# Designing a minibinder against an OmpR/PhoB-type domain

The target is an OmpR/PhoB-type domain-containing protein from Alphaproteobacteria.

Target sequence: MERALERPAPRRLLVGDVDLDPRTRSVKRGGRHVRIGPKEFRLLESLMEQPGRVLSRDELLRAVWGHAAEVELRTVDAHVSRLRRALVRGRESDPIETFRGVGYSFVER

Starting binder: SESPEFLRKLDEFSQAFLDQFDVKDPEIQRDLREEFRRHLLKAVRAGDEEAFRRYLRLVMGDEDYEDEAEAFRRMMEAREAALRTQAAQ

Modelled complex:
Amino acid sequence: MERALERPAPRRLLVGDVDLDPRTRSVKRGGRHVRIGPKEFRLLESLMEQPGRVLSRDELLRAVWGHAAEVELRTVDAHVSRLRRALVRGRESDPIETFRGVGYSFVER
Amino acid sequence: SESPEFLRKLDEFSQAFLDQFDVKDPEIQRDLREEFRRHLLKAVRAGDEEAFRRYLRLVMGDEDYEDEAEAFRRMMEAREAALRTQAAQ
């Protein structure tokens, strides 16, 4: 039995040790709160929705910035850099893989 | 043409903005610095702080940009002073 369309529930994402909760706009890594800006949150969310899939910079740009003419693909690279800085502390592994000239993926470690 | 002092300040601001991102790839660093520099210069020439703030909001998200806005206003003042000096000669 299929339910009638309900108001979409926020999709909590847990991949590896990274836990993203859209309802509270919070990110935890191994219990540690990870403080990131709204663009980094949307980037992380986009990547975690399809773990292991390489998302192109164009796909990420559309997902996070829409089709704004003033935002270039290099902006994606800048925000991925900031996201990595926030996610990787001490001896933590980097869960984001770079595919030079193509895009990025989130990998479970 | 813009004064050398103004262009130096423009470049310093652009580099400080880029430093926030901790980008390691030099080609990406250069492209981002040029993109930001271009938008900053356009807004300064127009005297349009709100256009600059809109650009920052678009790129960075909804955050308080008062330090950047203050630096922008100082850039506008420096450029206006340089233009006034040039016109007096």

All structures and binding effects described here are computed predictions, and none has been measured.

## The helical face around target Ala78

F21Y/E27K/D31N is strongly disfavored by the calculation. In the starting binder, Phe21 on helix 1 rests against the target's Ala78, His79 and Arg82. On helix 2, Asp31 forms a salt bridge with target Arg74, while Glu27 only grazes target Arg100. The design has no reliable pose, but removing acids and adding a lysine plausibly suits this arginine-rich surface poorly.

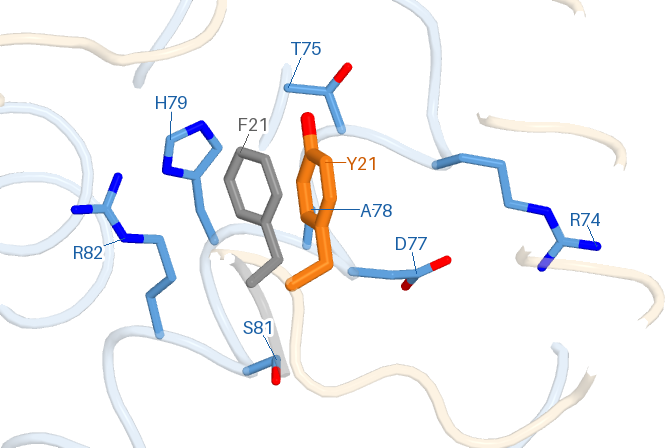
F21Y overlaid on the parent pose near target Ala78, His79 and Arg82, with the old side chain gray, the new one orange and target residues blue. These views use one predicted model apiece and draw its polar contacts as dashes; only those that persist from model to model count as bonds in the text.

F21N/L32E/L58Y also comes out far behind in the prediction. Binder Leu32 on helix 2 normally covers target Arg74 and Ala78, and Leu58 on helix 3 lies against target Ala68, Glu70 and Val71. No convincing complex emerges, perhaps because two nonpolar contact residues turn polar while a third grows bulkier.

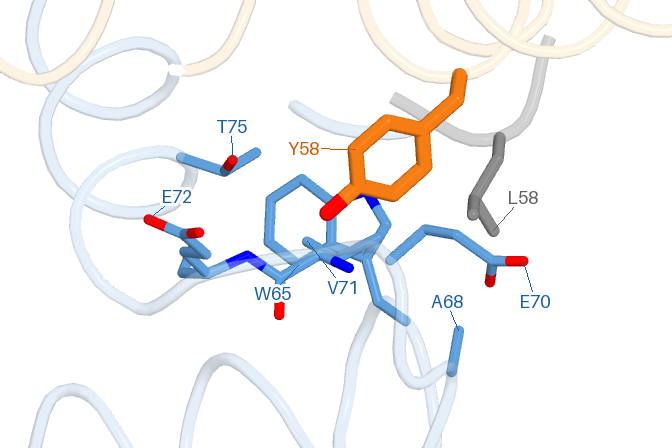
L58Y overlaid on the parent pose near target Trp65, Ala68, Glu70 and Val71.

With Q20F/P26E/D67Y, the modelled interface improves, and this becomes the parent sequence. Binder Gln20 on helix 1 offered a backbone hydrogen bond to target Arg85. Phe20 bonds to target Arg82 instead and packs against it, as aromatic rings often do with arginine. Binder Arg54 also gains a salt bridge to target Glu70, although backbone bonds to target Ser81 and Trp65 are lost. The other two swaps make no lasting contact, so Phe20 is the likeliest contributor, though it is not tested alone.

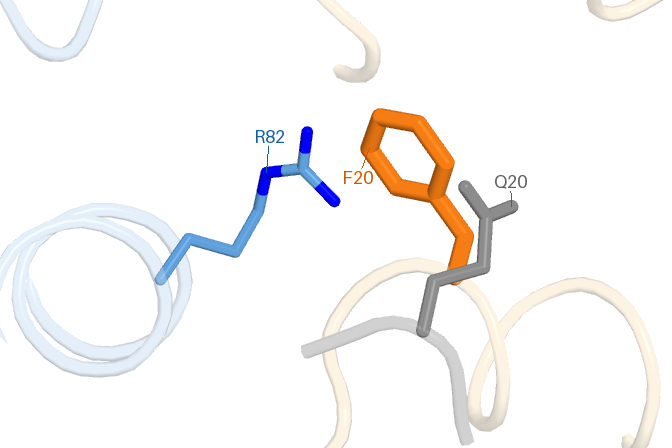
Q20F beside target Arg82.

## The target's acidic loop and the arginines across the site

E35Q/L58K/A71K is predicted to diminish binding. Binder Gln35 on helix 2 still packs against target Glu72, without the former like-charge pairing. Lys58, however, keeps only target Val71 among the leucine's packing partners, and binder Arg54 loses its bridge to target Glu70. Lys71 on binder helix 4 makes no steady contact. The poorer packing may outweigh any electrostatic relief.

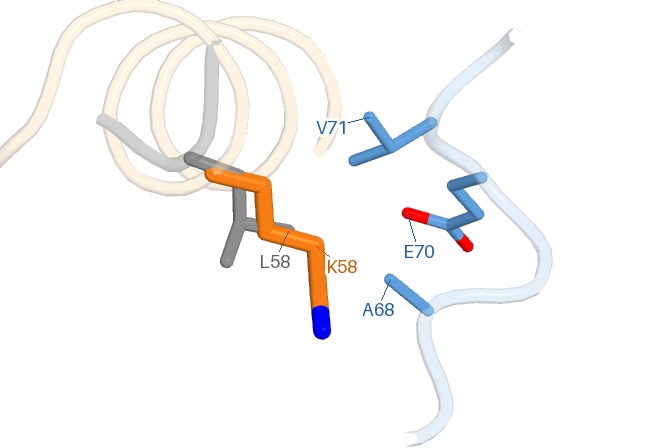
L58K beside target Ala68, Glu70 and Val71.

The modelled interface deteriorates sharply with F20L/V23P/E63P, and no dependable pose remains. The binder gives up the ring against target Arg82 and puts prolines in two loops, at Val23, which touched target Ala78, and at the barely engaged Glu63. Either lost packing or a constrained backbone could be responsible.

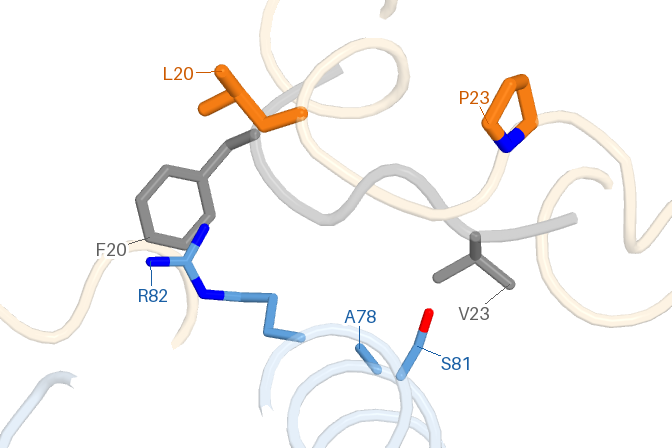
F20L and V23P overlaid on the parent pose near target Ala78, Ser81 and Arg82.

D22Y/V23F/E27R is expected to be a much weaker binder. In the parent sequence, loop residue Asp22 forms a salt bridge with target Arg85, and Glu27 lies near target Arg74. The design cannot be placed with confidence. I suspect that large rings crowd the binder loop and that the added arginine repels the target's own.

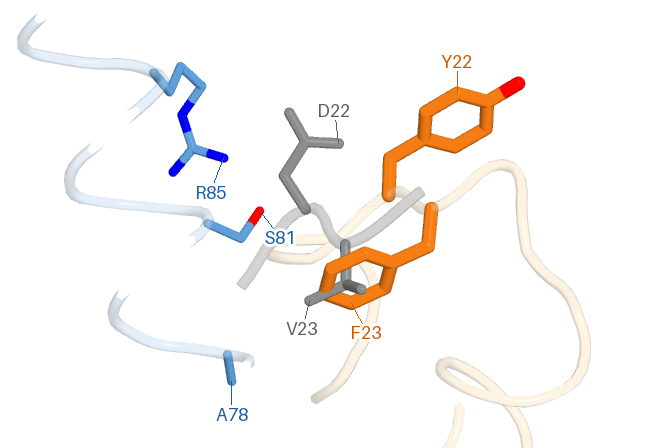
D22Y and V23F overlaid on the parent pose near target Ala78, Ser81 and Arg85.

The calculation heavily disfavors F21L/R54H/L58H, again without a settled pose. Leucine lacks the flat face that binder Phe21 presents around target His79. On helix 3, a mostly neutral histidine is probably a poor substitute both for Arg54's salt bridge to target Glu70 and for Leu58's nonpolar packing.

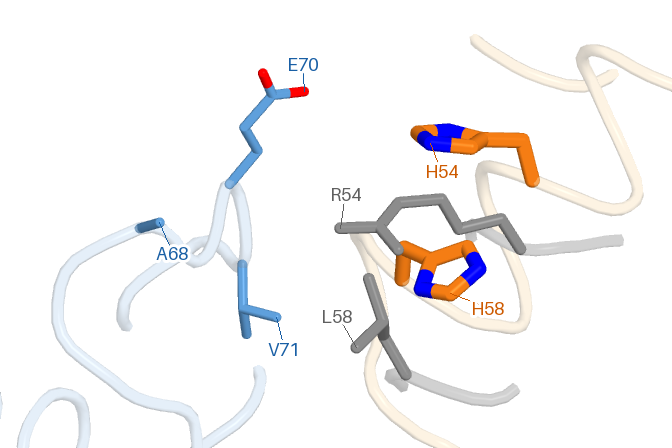
L58H and R54H near target Ala68, Glu70 and Val71.

F20D/F21K/E35Y falls well behind in the prediction. Both helix 1 rings that packed against target Arg82 become charged residues, and a bulky tyrosine replaces the glutamate beside target Glu72. There is no trustworthy pose to inspect, but losing so much aromatic surface is a reasonable explanation.

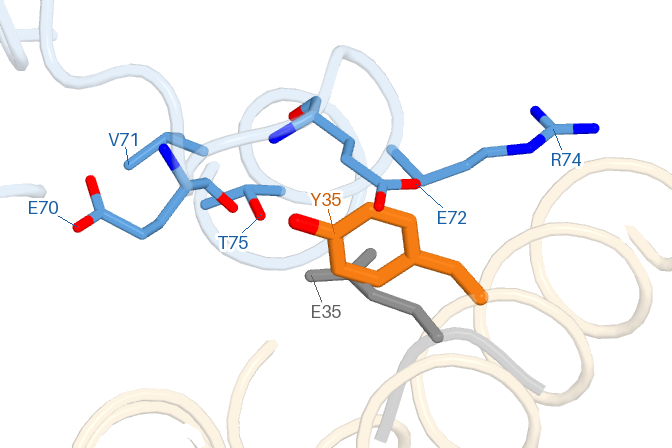
E35Y overlaid on the parent pose near target Glu72, Arg74 and Thr75.

R8E/E35Q/E68D is predicted to boost binding and becomes the new parent sequence. Binder Gln35 keeps its packing on target Glu72, sheds the like-charge pairing and adds a hydrogen bond to target Thr75. The swaps at 8, on helix 1, and 68, in a loop, make no steady contact. Binder Tyr55 and Leu58 gain packing on target Glu70 and Trp65 respectively, while the salt bridges from binder Asp22 and Arg54 disappear. E35Q appeared earlier with Leu58 replaced, which suggests that its companions caused that setback.

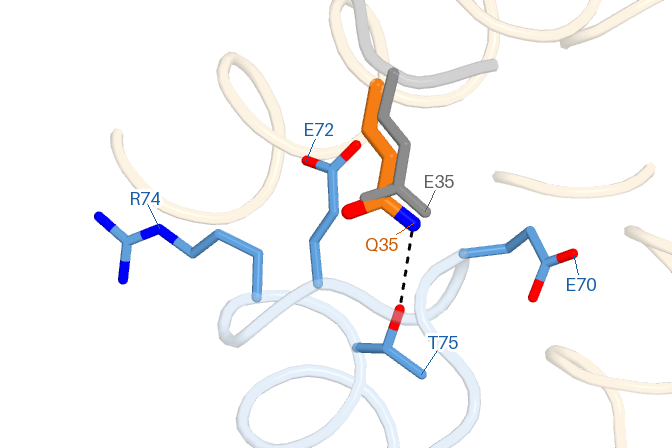
E35Q beside target Glu72, Arg74 and Thr75.

F21Y/Y55K/V59W is expected to bind far more weakly. Binder Tyr21 keeps the ring's packing and hydrogen-bonds to target His79. On helix 3, Lys55 trades packing on target Glu70 for a salt bridge, and Trp59 adds contacts with target Trp65 and Val71 to the valine's backbone bond with His79. Binder His39 and Leu58 lose packing on target Glu70 and Trp65 respectively, but the contacts do not readily explain so large a drop.

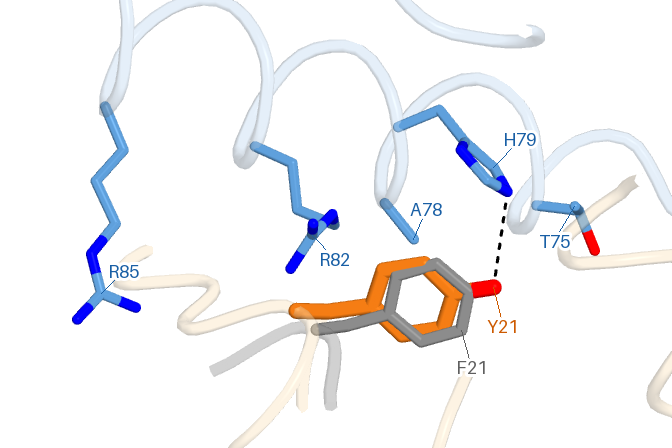
F21Y beside target Ala78, His79 and Arg82.

## Around target Arg82, Arg74 and Arg100

With F20V/D31I/E63M, the modelled interface deteriorates badly. Binder Val20 scarcely reaches target Arg82. Ile31 and Met63 pack against target Arg74 and Arg82 respectively, but cannot form the salt bridges that Asp31 and Glu63 make in the parent sequence. Binder Asp25 also loses its bridge to target Arg100. Nonpolar contact alone seems insufficient for these arginines, even though binder Asp22 regains its bridge to target Arg85.

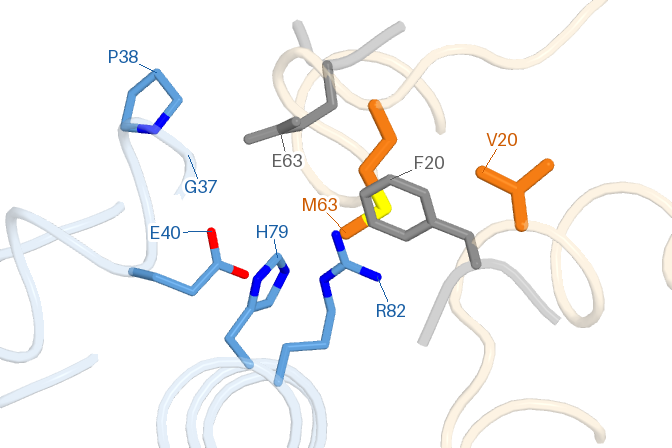
E63M and F20V near target Pro38, Glu40 and Arg82.

F20E/Q35E/L56R comes out a long way behind in the prediction. Binder Glu20 makes no steady contact, so proximity to target Arg82 does not guarantee a salt bridge. Glu35 again puts an acid beside target Glu72 and loses the bond to target Thr75, while Arg56 on helix 3 stays unengaged. Reversing the ring and amide changes together supports their value without separating them.

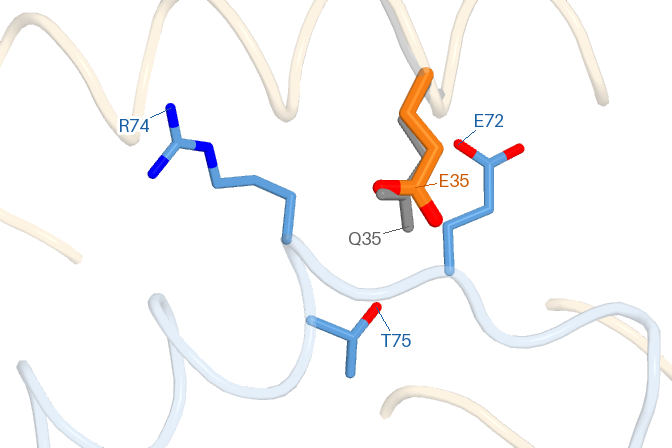
Q35E beside target Glu72, Arg74 and Thr75.

D22N/E27Y/D31V is predicted to diminish binding greatly and yields no credible pose. Binder Asp22 now bonds to target Arg85 through the backbone, which asparagine could in principle preserve. The likelier cost is on helix 2, where Glu27 had been bridging target Arg74 and Arg100, and Asp31 had been pairing with Arg74.

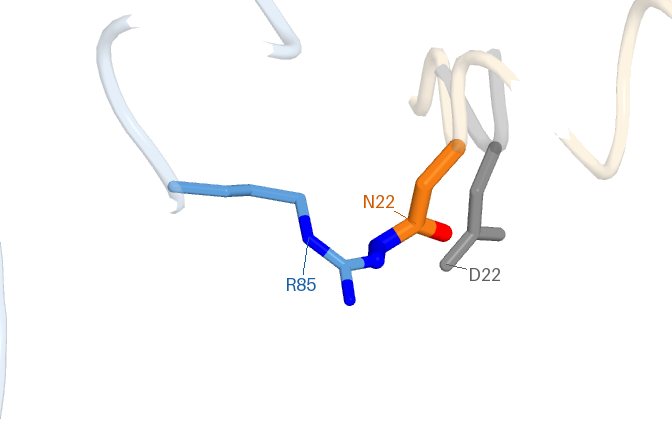
D22N beside target Arg85.

F20W/L32R/G61P is strongly disfavored by the calculation, with its placement unresolved. Tryptophan enlarges the ring facing target Arg82, and proline stiffens a binder loop that brushes target Pro38 and Lys39. Binder Arg32 looks especially awkward, bringing positive charge where leucine packed on target Arg74 and Ala78.

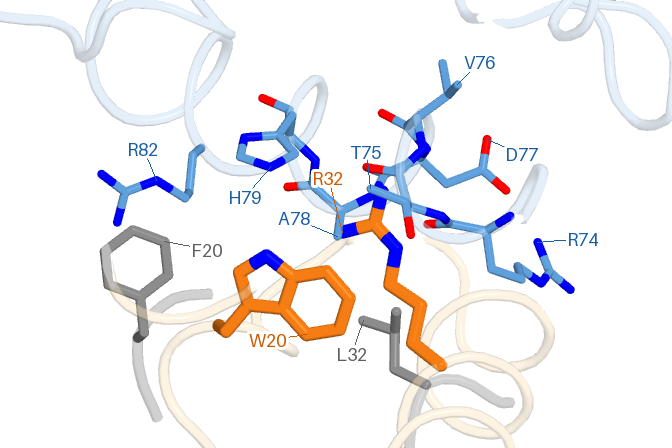
L32R and F20W overlaid on the parent pose near target Arg74, Ala78 and Arg82.

## Packing against target Asp77 and Glu70

F20W/I28E/Y55E is expected to be a far weaker binder and has no well-defined pose. Binder Ile28 on helix 2 packed against target Arg74 and Asp77, and Tyr55 against target Glu70, so each new glutamate would face an acid. That repulsion could be enough, leaving the tryptophan's own effect uncertain.

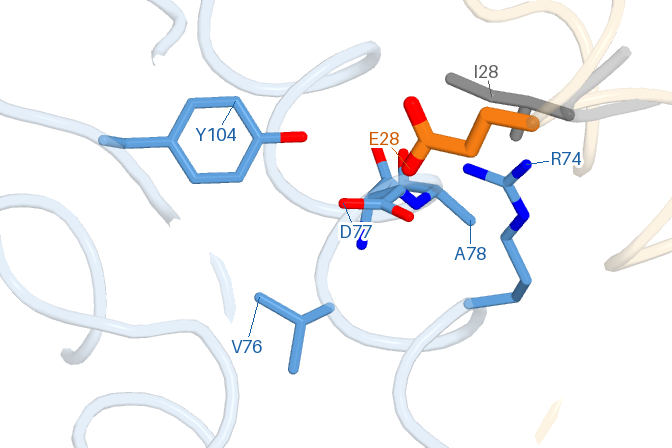
I28E overlaid on the parent pose near target Arg74, Asp77 and Ala78.

The prediction puts D31Q/Y55N/V59L far behind, with no reliable binding geometry. The binder loses a charge that paired with target Arg74 and the ring that lay on target Glu70, both plausible costs. Binder Val59 bonded to target His79 through the backbone, so leucine's effect is harder to infer.

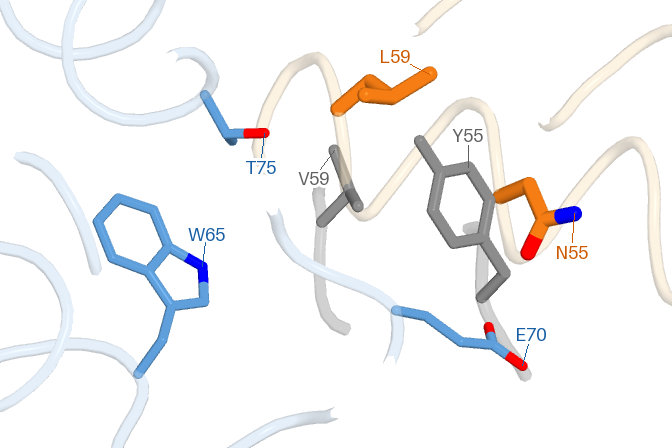
V59L and Y55N near target Trp65, Glu70 and Thr75.

F21L/Y55I/L58N makes the modelled interface deteriorate markedly. Binder Leu21 still touches target Arg82 but no longer covers Ala78 and His79. Ile55 keeps packing on target Glu70, and Asn58 hydrogen-bonds to it but retains only Val71 as a packing partner. Binder Phe20 and Leu32 lose packing too. Salt bridges return at target Arg85 and Glu70 as the one at Arg100 goes, apparently too little to replace the lost surface.

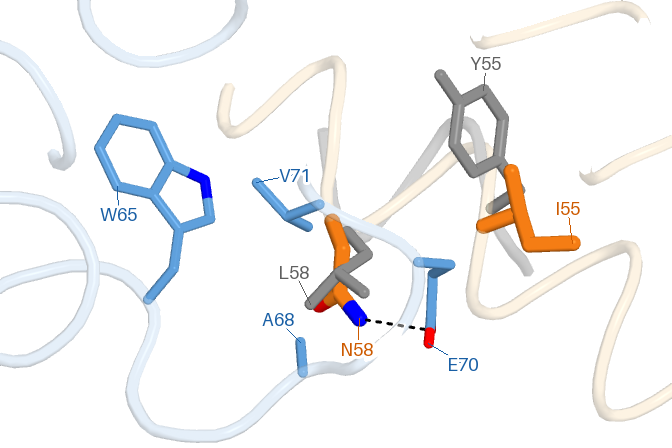
L58N and Y55I near target Trp65, Ala68, Glu70 and Val71.

## What the target wants

The best design combines Q20F/P26E/D67Y with R8E/E35Q/E68D. It comes out far ahead of the starting binder in the prediction, with a confidently modelled interface.

Final binder: SESPEFLEKLDEFSQAFLDFFDVKDEEIQRDLREQFRRHLLKAVRAGDEEAFRRYLRLVMGDEDYEYDAEAFRRMMEAREAALRTQAAQ

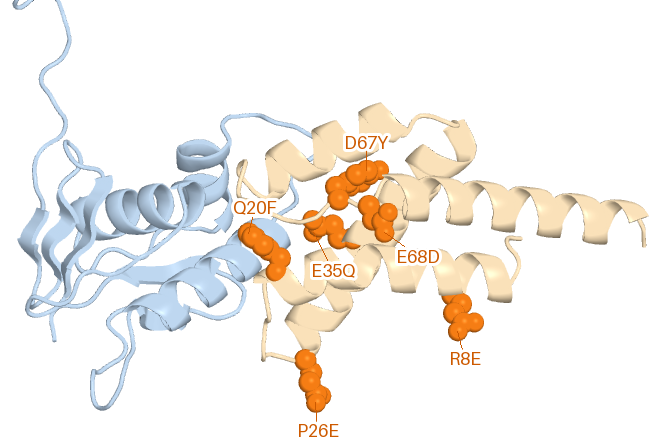
The final complex, with the target pale blue, the binder pale orange and side chains that differ from the start as orange spheres.

Since swaps always came in groups, preferences at single positions are inferences. The predictions favor phenylalanines at binder positions 20 and 21, covering target Arg82 and, from 21, Ala78 and His79. They favor aliphatic Val23, Ile28 and Leu32 along the target's stretch from Arg74 to Ala78. Against the target's acidic loop, they favor the binder's Tyr55 on Glu70 and its Leu58 among Trp65, Ala68, Glu70 and Val71.

Around this packing, the predictions favor acids at binder positions 25, 27 and 31 for target Arg74 and Arg100, and at 63 for target Arg82. Target Glu72 appears best served by neutral Gln35, which also bonds to target Thr75, with binder Arg38 and His39 as polar partners.

The changes to avoid, by these calculations, are removing the helix 1 rings, putting charged or polar residues at the aliphatic positions, neutralizing the helix 2 acids that meet arginines, and facing target acids with more acids. Designs that gain a hydrogen bond or salt bridge while giving up the packing of Phe21 or Leu58 still fall behind in the prediction.